# Shaping a minibinder against a Rieske protein

The surface this binder covers is mostly loops, with short stretches of strand and helix, and it mixes aromatic and aliphatic side chains with charged ones. It belongs to a Rieske domain-containing protein from Granulosicoccus antarcticus. All structures and binding effects here are computed, with nothing measured.

Target sequence: MPGTALCPFVDIPDGGSLCIVHDGFPIVLARKGRSVKAYVNACPHQYLPLNHRGEKLLSADGSILRCSNHGAGFSVINGEGVEGLGIGACLDAVPIIISADNQIVVAEVLGELAAVR

Starting binder: WRIWRRLKRRILIQLFELAGRIAEKKKRDKGGEFADEIDEDFEDMKVLFKRLKALNEAGKDEDDEDFSPAIDELEYALDAFRR

Predicted structure:
């Protein structure tokens, strides 16, 4: 849901990733410095969690998220497949911001429910 | 969110594809030569099935598609593979 805090920013290792399940919704977060990107934690190849077979998902320079199952690689910046079985596919982005309280927050503010008084 | 509804549908399709692959490998397995591949596929199915159930429960309070009948059918088929 928009406006929902997912986790504290500090929980995400610098140069690393964090896989969370928020209210049943699987999300992978990738951090480089003060920059964080969020994606649906499902490889478009077989829809398995990216971390199904291991937790180390980022390339050495932090630019590629690799699925632990078959090594499909996706650009951290835009989720586009750039390696192996990821080519031709992309991760689904989850829009986020970092709040003033250093929480990772879903970026959407309003949805269908906002029409209720 | 539409991305989560799409994920549920894709997982369901993948589960049926995996079930078909396991059935085909069992037909062609003439001495256990495919046993490791079958076990790996079955473990993948367990992970995806657990995730689908969690996503289905998360979406029940929304105006979202109910996957419970398909989950029940798939669970029955999975029990048949355990023989």

The 83-residue binder faces the target with its first two helices. Each trial mutates the running best, initially this starting design, and is compared with it. Mutations are always in the binder, and target residues are marked as such.

## What comes of isoleucine 11 to threonine and glutamate 62 to arginine?

The predicted effect is strongly negative, and the variant has no reliable pose. Ile11 in helix 1 only grazes target Tyr47, and loop residue Glu62 has no stable partner, so these contacts do not explain the loss.

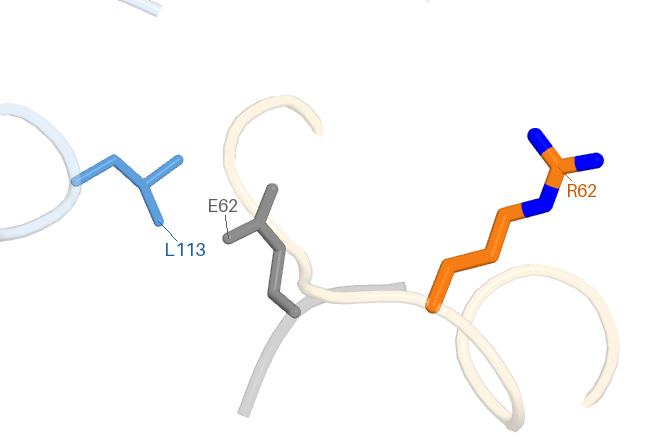
Glutamate 62 to arginine near target Leu113, overlaid on the earlier pose, with the old side chain gray, the new orange and the target blue. Each close-up shows one of several predicted models, with close polar atoms joined by dashes; only those that persist from model to model count as bonds in the text.

## How do leucine 7 to serine, arginine 21 to lysine and leucine 48 to isoleucine fare?

The variant is expected to be a much weaker binder, with uncertain placement. Before mutation, Leu7 in helix 1 rests on target Pro26, Leu48 in helix 2 meets target Tyr47 and Leu48, and Arg21 brushes target Gln46. Shrinking one leucine and reshaping the other may spoil the hydrophobic fit.

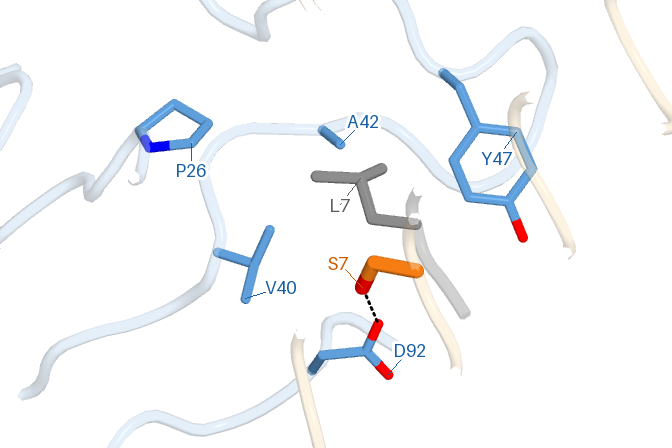
Leucine 7 to serine, with target Pro26, Val40 and Tyr47.

## What about arginine 10 to lysine, leucine 48 to tyrosine and leucine 55 to threonine?

This set is computed to be unfavorable, and no dependable pose emerges. The original Arg10 lies against target Tyr47, as does the binder's Leu48, while Leu55 covers target Phe25. Tyrosine may be too bulky, or threonine too small and polar.

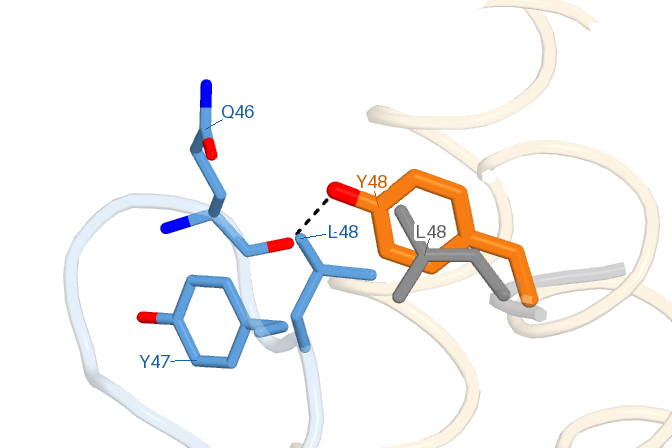
Leucine 48 to tyrosine, with target Gln46, Tyr47 and Leu48.

## What follows from arginine 21 to lysine and leucine 48 to serine?

Predicted binding falls sharply, leaving the pose unresolved. Lysine keeps the charge at a marginal contact, whereas serine removes most of the side chain covering target Tyr47 and Leu48. With three different replacements now in losing variants, the binder's Leu48 looks important, though it is never mutated alone.

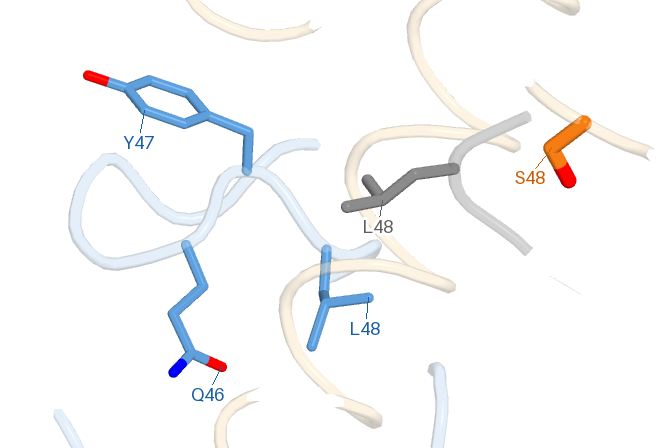
Leucine 48 to serine, overlaid on the earlier pose, with target Tyr47 and Leu48.

## How do isoleucine 3 to valine, arginine 6 to isoleucine and aspartate 44 to glutamate play out?

They are computed to be highly unfavorable, with no trustworthy pose. In helix 1, Ile3 originally touches target Val40 and Arg6 forms a salt bridge with target Asp92, which isoleucine cannot make. In helix 2, Asp44 bonds to target His52 and Arg53; glutamate keeps the charge but may overreach.

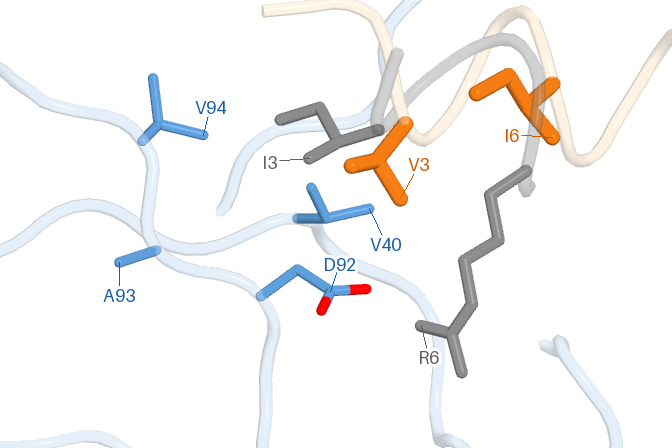
Isoleucine 3 to valine and arginine 6 to isoleucine, with target Val40 and Asp92.

## What do tryptophan 1 to leucine and valine 47 to tryptophan do?

The predicted effect is about neutral. Leu1 gives up the N-terminal tryptophan's contacts with target Met1 and Pro2. In helix 2, Trp47 sits on target Pro49 and His52 just as valine does, while binder Arg51 slips off that proline. The extra bulk finds no new partner.

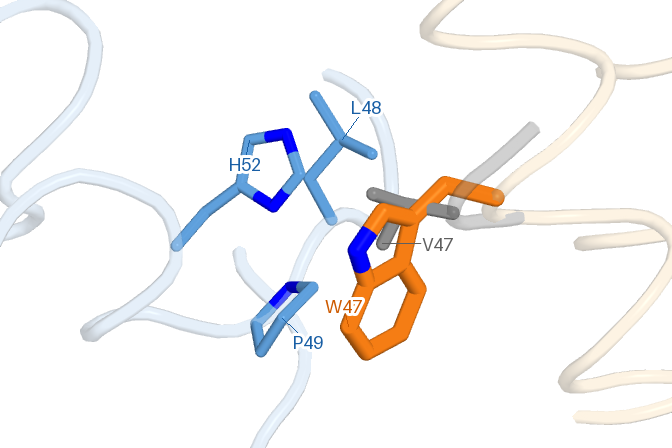
Valine 47 to tryptophan, with target Pro49 and His52.

## What comes of tryptophan 1 to methionine, tryptophan 4 to arginine and arginine 51 to methionine?

This variant is expected to be a stronger binder and becomes the running best. Trp4 in helix 1 spreads over target Phe25, Pro26, Ile27, Val40 and Val94. Arg4 keeps only Phe25 of these, but adds a salt bridge to target Asp23 and a hydrogen bond to its backbone. Arginine plausibly suits a spot where an aromatic ring adjoins an acid.

Met51 in helix 2 retains target Pro49 but loses target Pro26 and a hydrogen bond to the target's Asn41 backbone. Met1 has no lasting contact. Nearby, binder Ile3, Leu55 and Ala58 gain target Phe25, Gly24 and Asp23 respectively. No single mutation can take the credit.

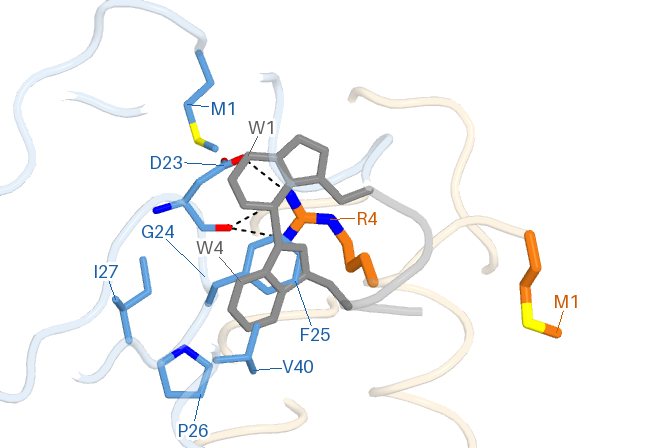
Tryptophan 4 to arginine and tryptophan 1 to methionine, with target Met1, Asp23 and Phe25.

## How do valine 47 to threonine and methionine 51 to arginine fare?

The pair is computed to be unfavorable. Thr47 adds target Leu48 to valine's contacts, and Arg51 recovers target Pro26 and the Asn41 backbone bond. Added contacts do not explain a loss, though burying a charge among prolines may cost more than the bond repays.

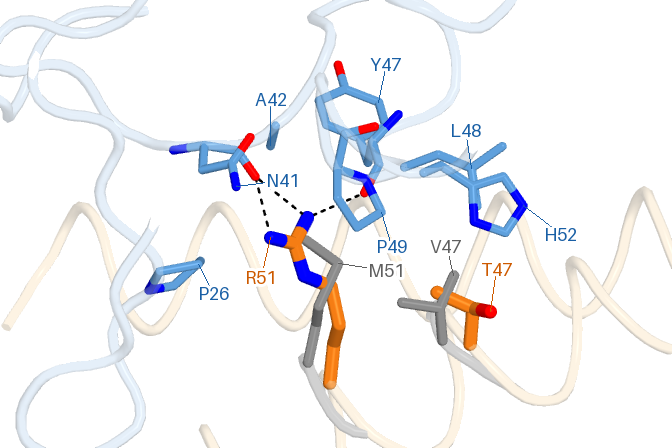
Methionine 51 to arginine and valine 47 to threonine, with target Pro26, Asn41, Pro49 and His52.

## What about methionine 1 to lysine and arginine 4 to alanine?

The predicted effect is negative. Position 1 stays free of stable contacts, and Ala4 still touches target Phe25 but forfeits both bonds to target Asp23. That loss is the likely cause, and new packing by binder Leu7 and Met51 on target Pro26 does not compensate.

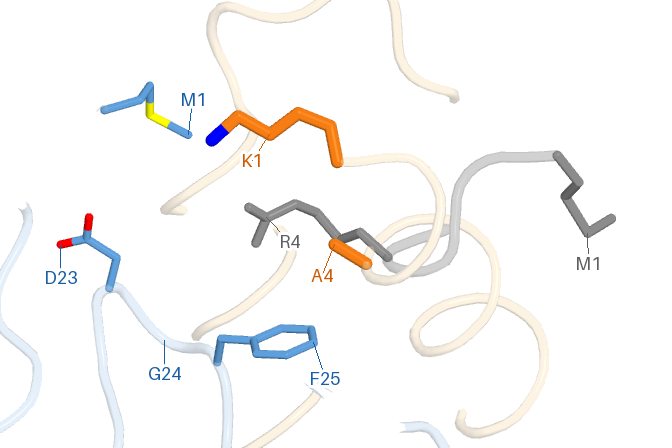
Arginine 4 to alanine and methionine 1 to lysine, with target Met1, Asp23 and Phe25.

## What follows from isoleucine 3 to phenylalanine, arginine 4 to leucine and arginine 6 to asparagine?

A weaker binder is expected. Phe3 keeps target Phe25 and reaches target Leu110, but Leu4 only skims Phe25. The salt bridges to target Asp23 and Asp92 both vanish, which probably outweighs the added hydrophobic contact.

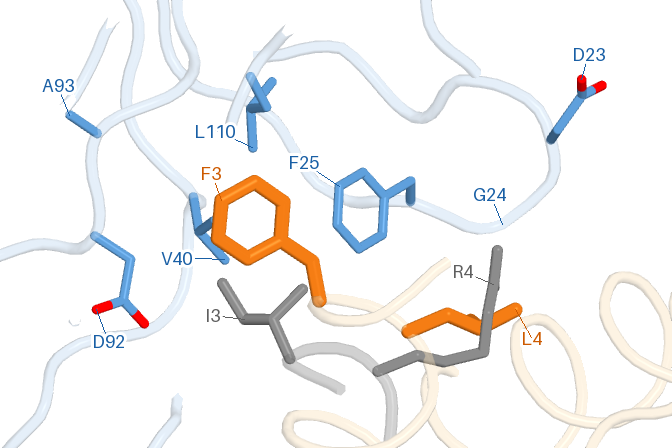
Isoleucine 3 to phenylalanine and arginine 4 to leucine, with target Asp23, Phe25 and Leu110.

## What do glutamine 14 to serine and glutamate 57 to aspartate do?

Predicted binding is essentially unchanged. In helix 1, Ser14 trades glutamine's packing on target Gln46 for a hydrogen bond to its backbone, apparently an even exchange. Position 57 in helix 2 has no regular partner either way.

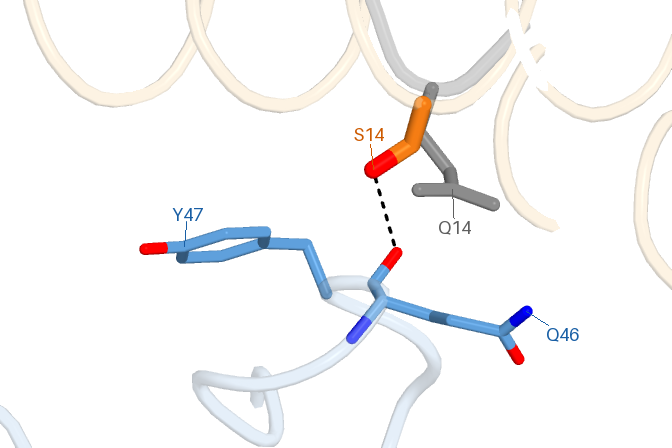
Glutamine 14 to serine, with target Gln46 and Tyr47.

## How do isoleucine 3 to methionine, arginine 4 to glutamine and aspartate 44 to asparagine play out?

They are computed to be unfavorable. Met3 adds target Val40, and binder Leu7 packs more widely. However, Gln4 loses target Asp23, and Asn44 keeps target Leu48 but loses His52 and Arg53. Neutral amides seem poor substitutes for these charges.

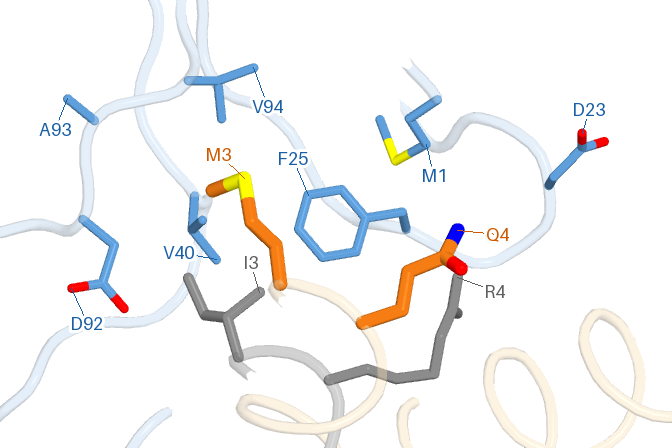
Isoleucine 3 to methionine and arginine 4 to glutamine, with target Asp23, Phe25 and Val40.

## What comes of isoleucine 3 to tyrosine and aspartate 44 to serine?

Here the predicted effect is negative. Tyr3 keeps target Phe25, adds Val40 and hydrogen-bonds to Asp92. Ser44, short and uncharged, loses the bonds to target His52 and Arg53. Since Arg4 is intact this time, the result points more directly to Asp44's value.

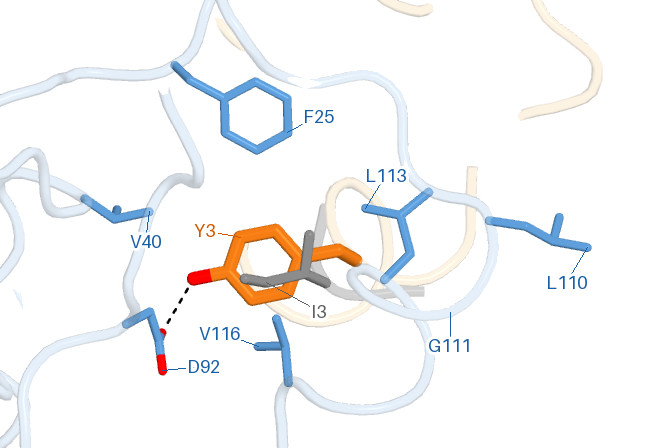
Isoleucine 3 to tyrosine, with target Phe25, Val40 and Asp92.

## What about arginine 2 to serine, valine 47 to threonine and leucine 52 to isoleucine?

A much weaker binder is expected, and its pose is uncertain. Beforehand, Arg2 just brushes target Gly111, Val47 rests on target Pro49 and His52, and Leu52 has no firm target contact. The contacts leave the drop unexplained, although two new β-branched residues could strain helix 2.

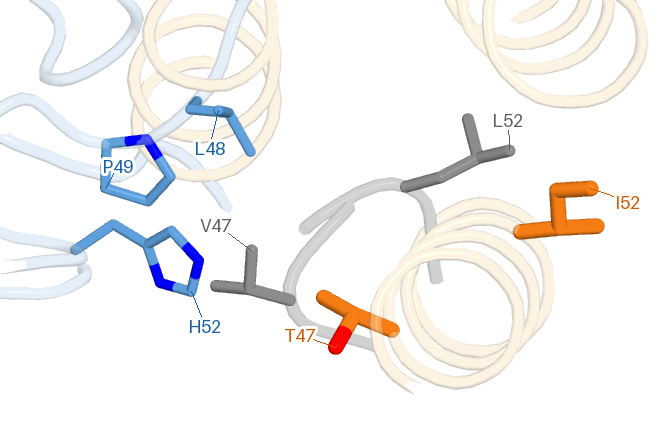
Valine 47 to threonine and leucine 52 to isoleucine, overlaid on the earlier pose, with target Pro49 and His52.

## How do isoleucine 3 to leucine and valine 47 to threonine fare?

The pair is computed to be favorable and joins the running best. Leu3 keeps target Phe25, extends to Asp92 and Leu113, and forms a backbone hydrogen bond with the latter. Thr47 keeps valine's contacts, adds target Leu48 and hydrogen-bonds to target His52. Threonine also appears in two losing variants, so any benefit from it seems to depend on context.

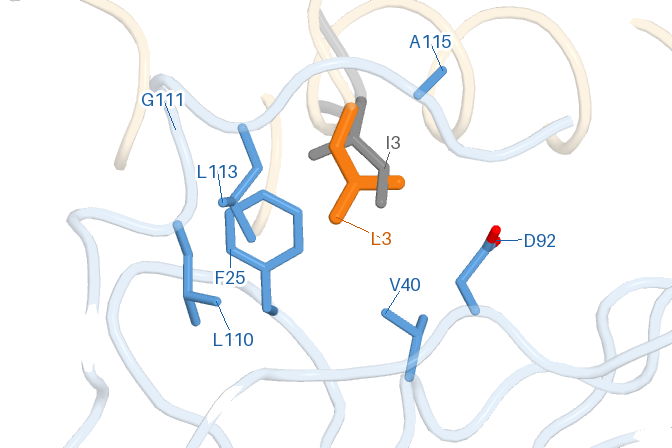
Isoleucine 3 to leucine, with target Phe25, Asp92 and Leu113.

## What follows from arginine 10 to glutamate, leucine 18 to phenylalanine and glutamate 73 to alanine?

The predicted effect is positive, and all three enter the running best. In helix 1, Phe18 reaches target Gln46, where leucine has no steady contact. Glu10 lies on target Tyr47 as arginine does, and binder Gln14 now joins it. Position 73 in helix 3 stays off the interface. The wider coverage may explain the gain.

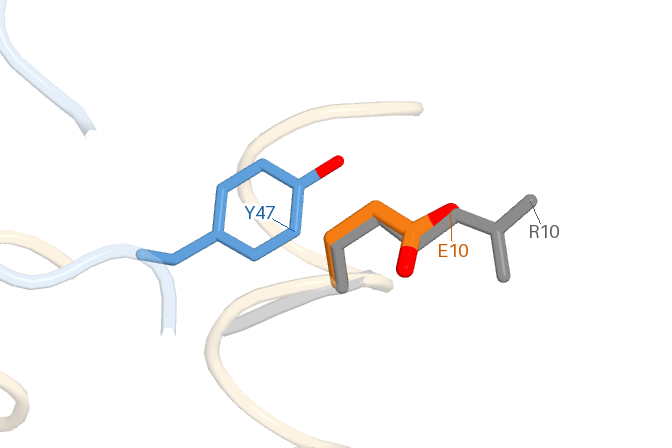
Arginine 10 to glutamate, with target Tyr47.

## What do arginine 2 to asparagine, glutamate 10 to isoleucine and glutamine 14 to threonine do?

They are computed to be strongly unfavorable. Asn2, like arginine, only grazes the target's C-terminal stretch, and Ile10 stays on target Tyr47. Thr14 keeps target Gln46 but loses Tyr47, while binder Leu3 loses target Asp92. These modest changes hardly account for so large a drop.

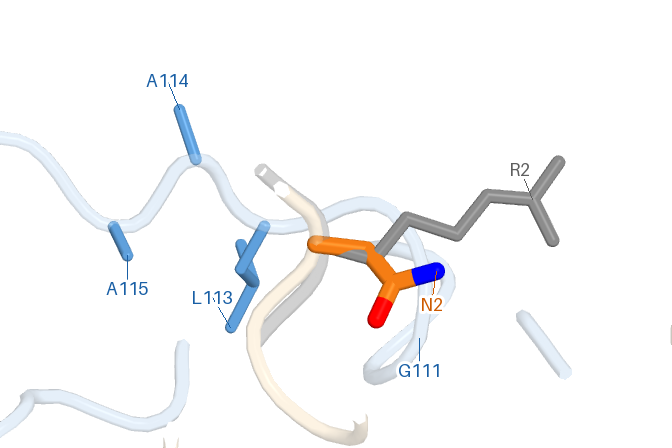
Arginine 2 to asparagine, with target Gly111, Leu113, Ala114 and Ala115.

## How do arginine 5 to lysine, glutamine 14 to serine and proline 69 to lysine play out?

The predicted effect is negligible, so the running best stands. Ser14 swaps packing on target Gln46 and Tyr47 for the Gln46 backbone bond, and positions 5 and 69 remain without stable partners. Binder Glu62 also moves away from the like charge of target Asp23, with no net gain.

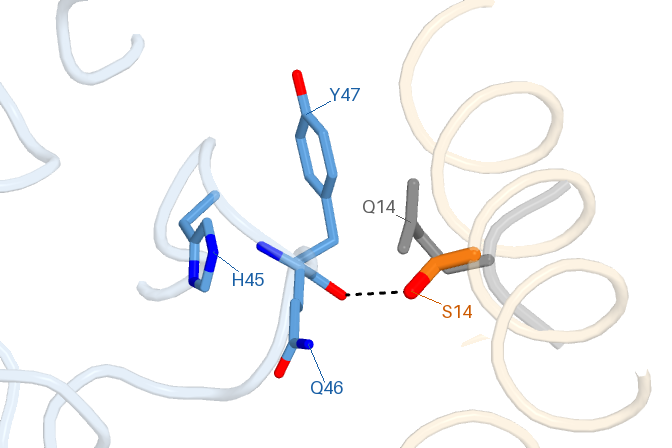
Glutamine 14 to serine, with target His45, Gln46 and Tyr47.

## What comes of methionine 1 to tyrosine, arginine 4 to methionine and phenylalanine 18 to asparagine?

The variant is expected to be a far weaker binder and has no convincing pose. In the running best, Met1 makes a backbone hydrogen bond with target Ala115, Arg4 holds target Asp23, and Phe18 covers target Gln46. Losing both the charge and the ring is a plausible cause.

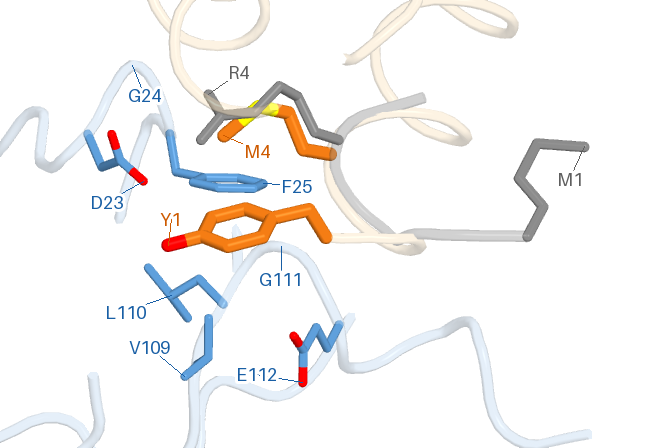
Methionine 1 to tyrosine and arginine 4 to methionine, overlaid on the earlier pose, with target Asp23, Phe25 and Gly111.

## What this target wants

The best design overall carries Met1, Leu3, Arg4, Glu10, Phe18, Thr47, Met51 and Ala73. It is expected to be a much stronger binder than the start, and its interface is modelled with confidence.

Final binder: MRLRRRLKREILIQLFEFAGRIAEKKKRDKGGEFADEIDEDFEDMKTLFKMLKALNEAGKDEDDEDFSPAIDALEYALDAFRR

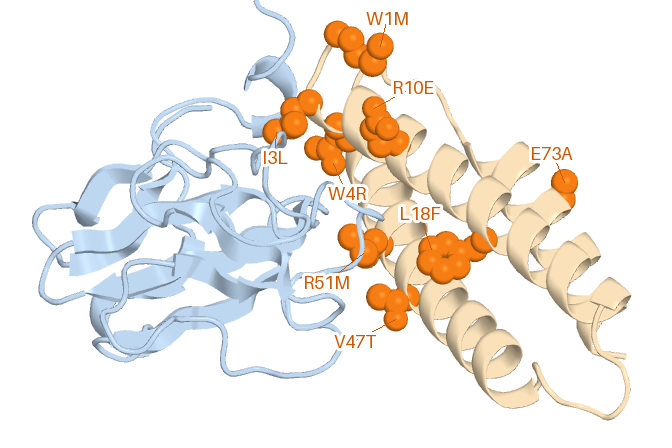
The final complex, with the target pale blue, the binder pale orange and the mutated side chains as orange spheres.

The predictions favor hydrophobic packing flanked by matched charges, though mutations always come in groups, so individual roles are inferred. The binder's Arg4 and Arg6 pair with target Asp23 and Asp92, while its Glu40 and Asp44 pair with target Arg53.

Between these anchors, leucines at binder positions 3, 7 and 55 surround target Phe25, and the binder's Leu48 covers target Tyr47 and Leu48. Uncharged Met51 suits target Pro49, Thr47 can bond to target His52, and aromatic Phe18 reaches target Gln46. Position 14 accepts glutamine or serine.

The predictions argue against replacing the binder's Leu48 or Asp44, restoring arginine at 51, or giving up the positive charge at 4 or 6. Extra packing elsewhere does not rescue any variant that loses one of these salt bridges.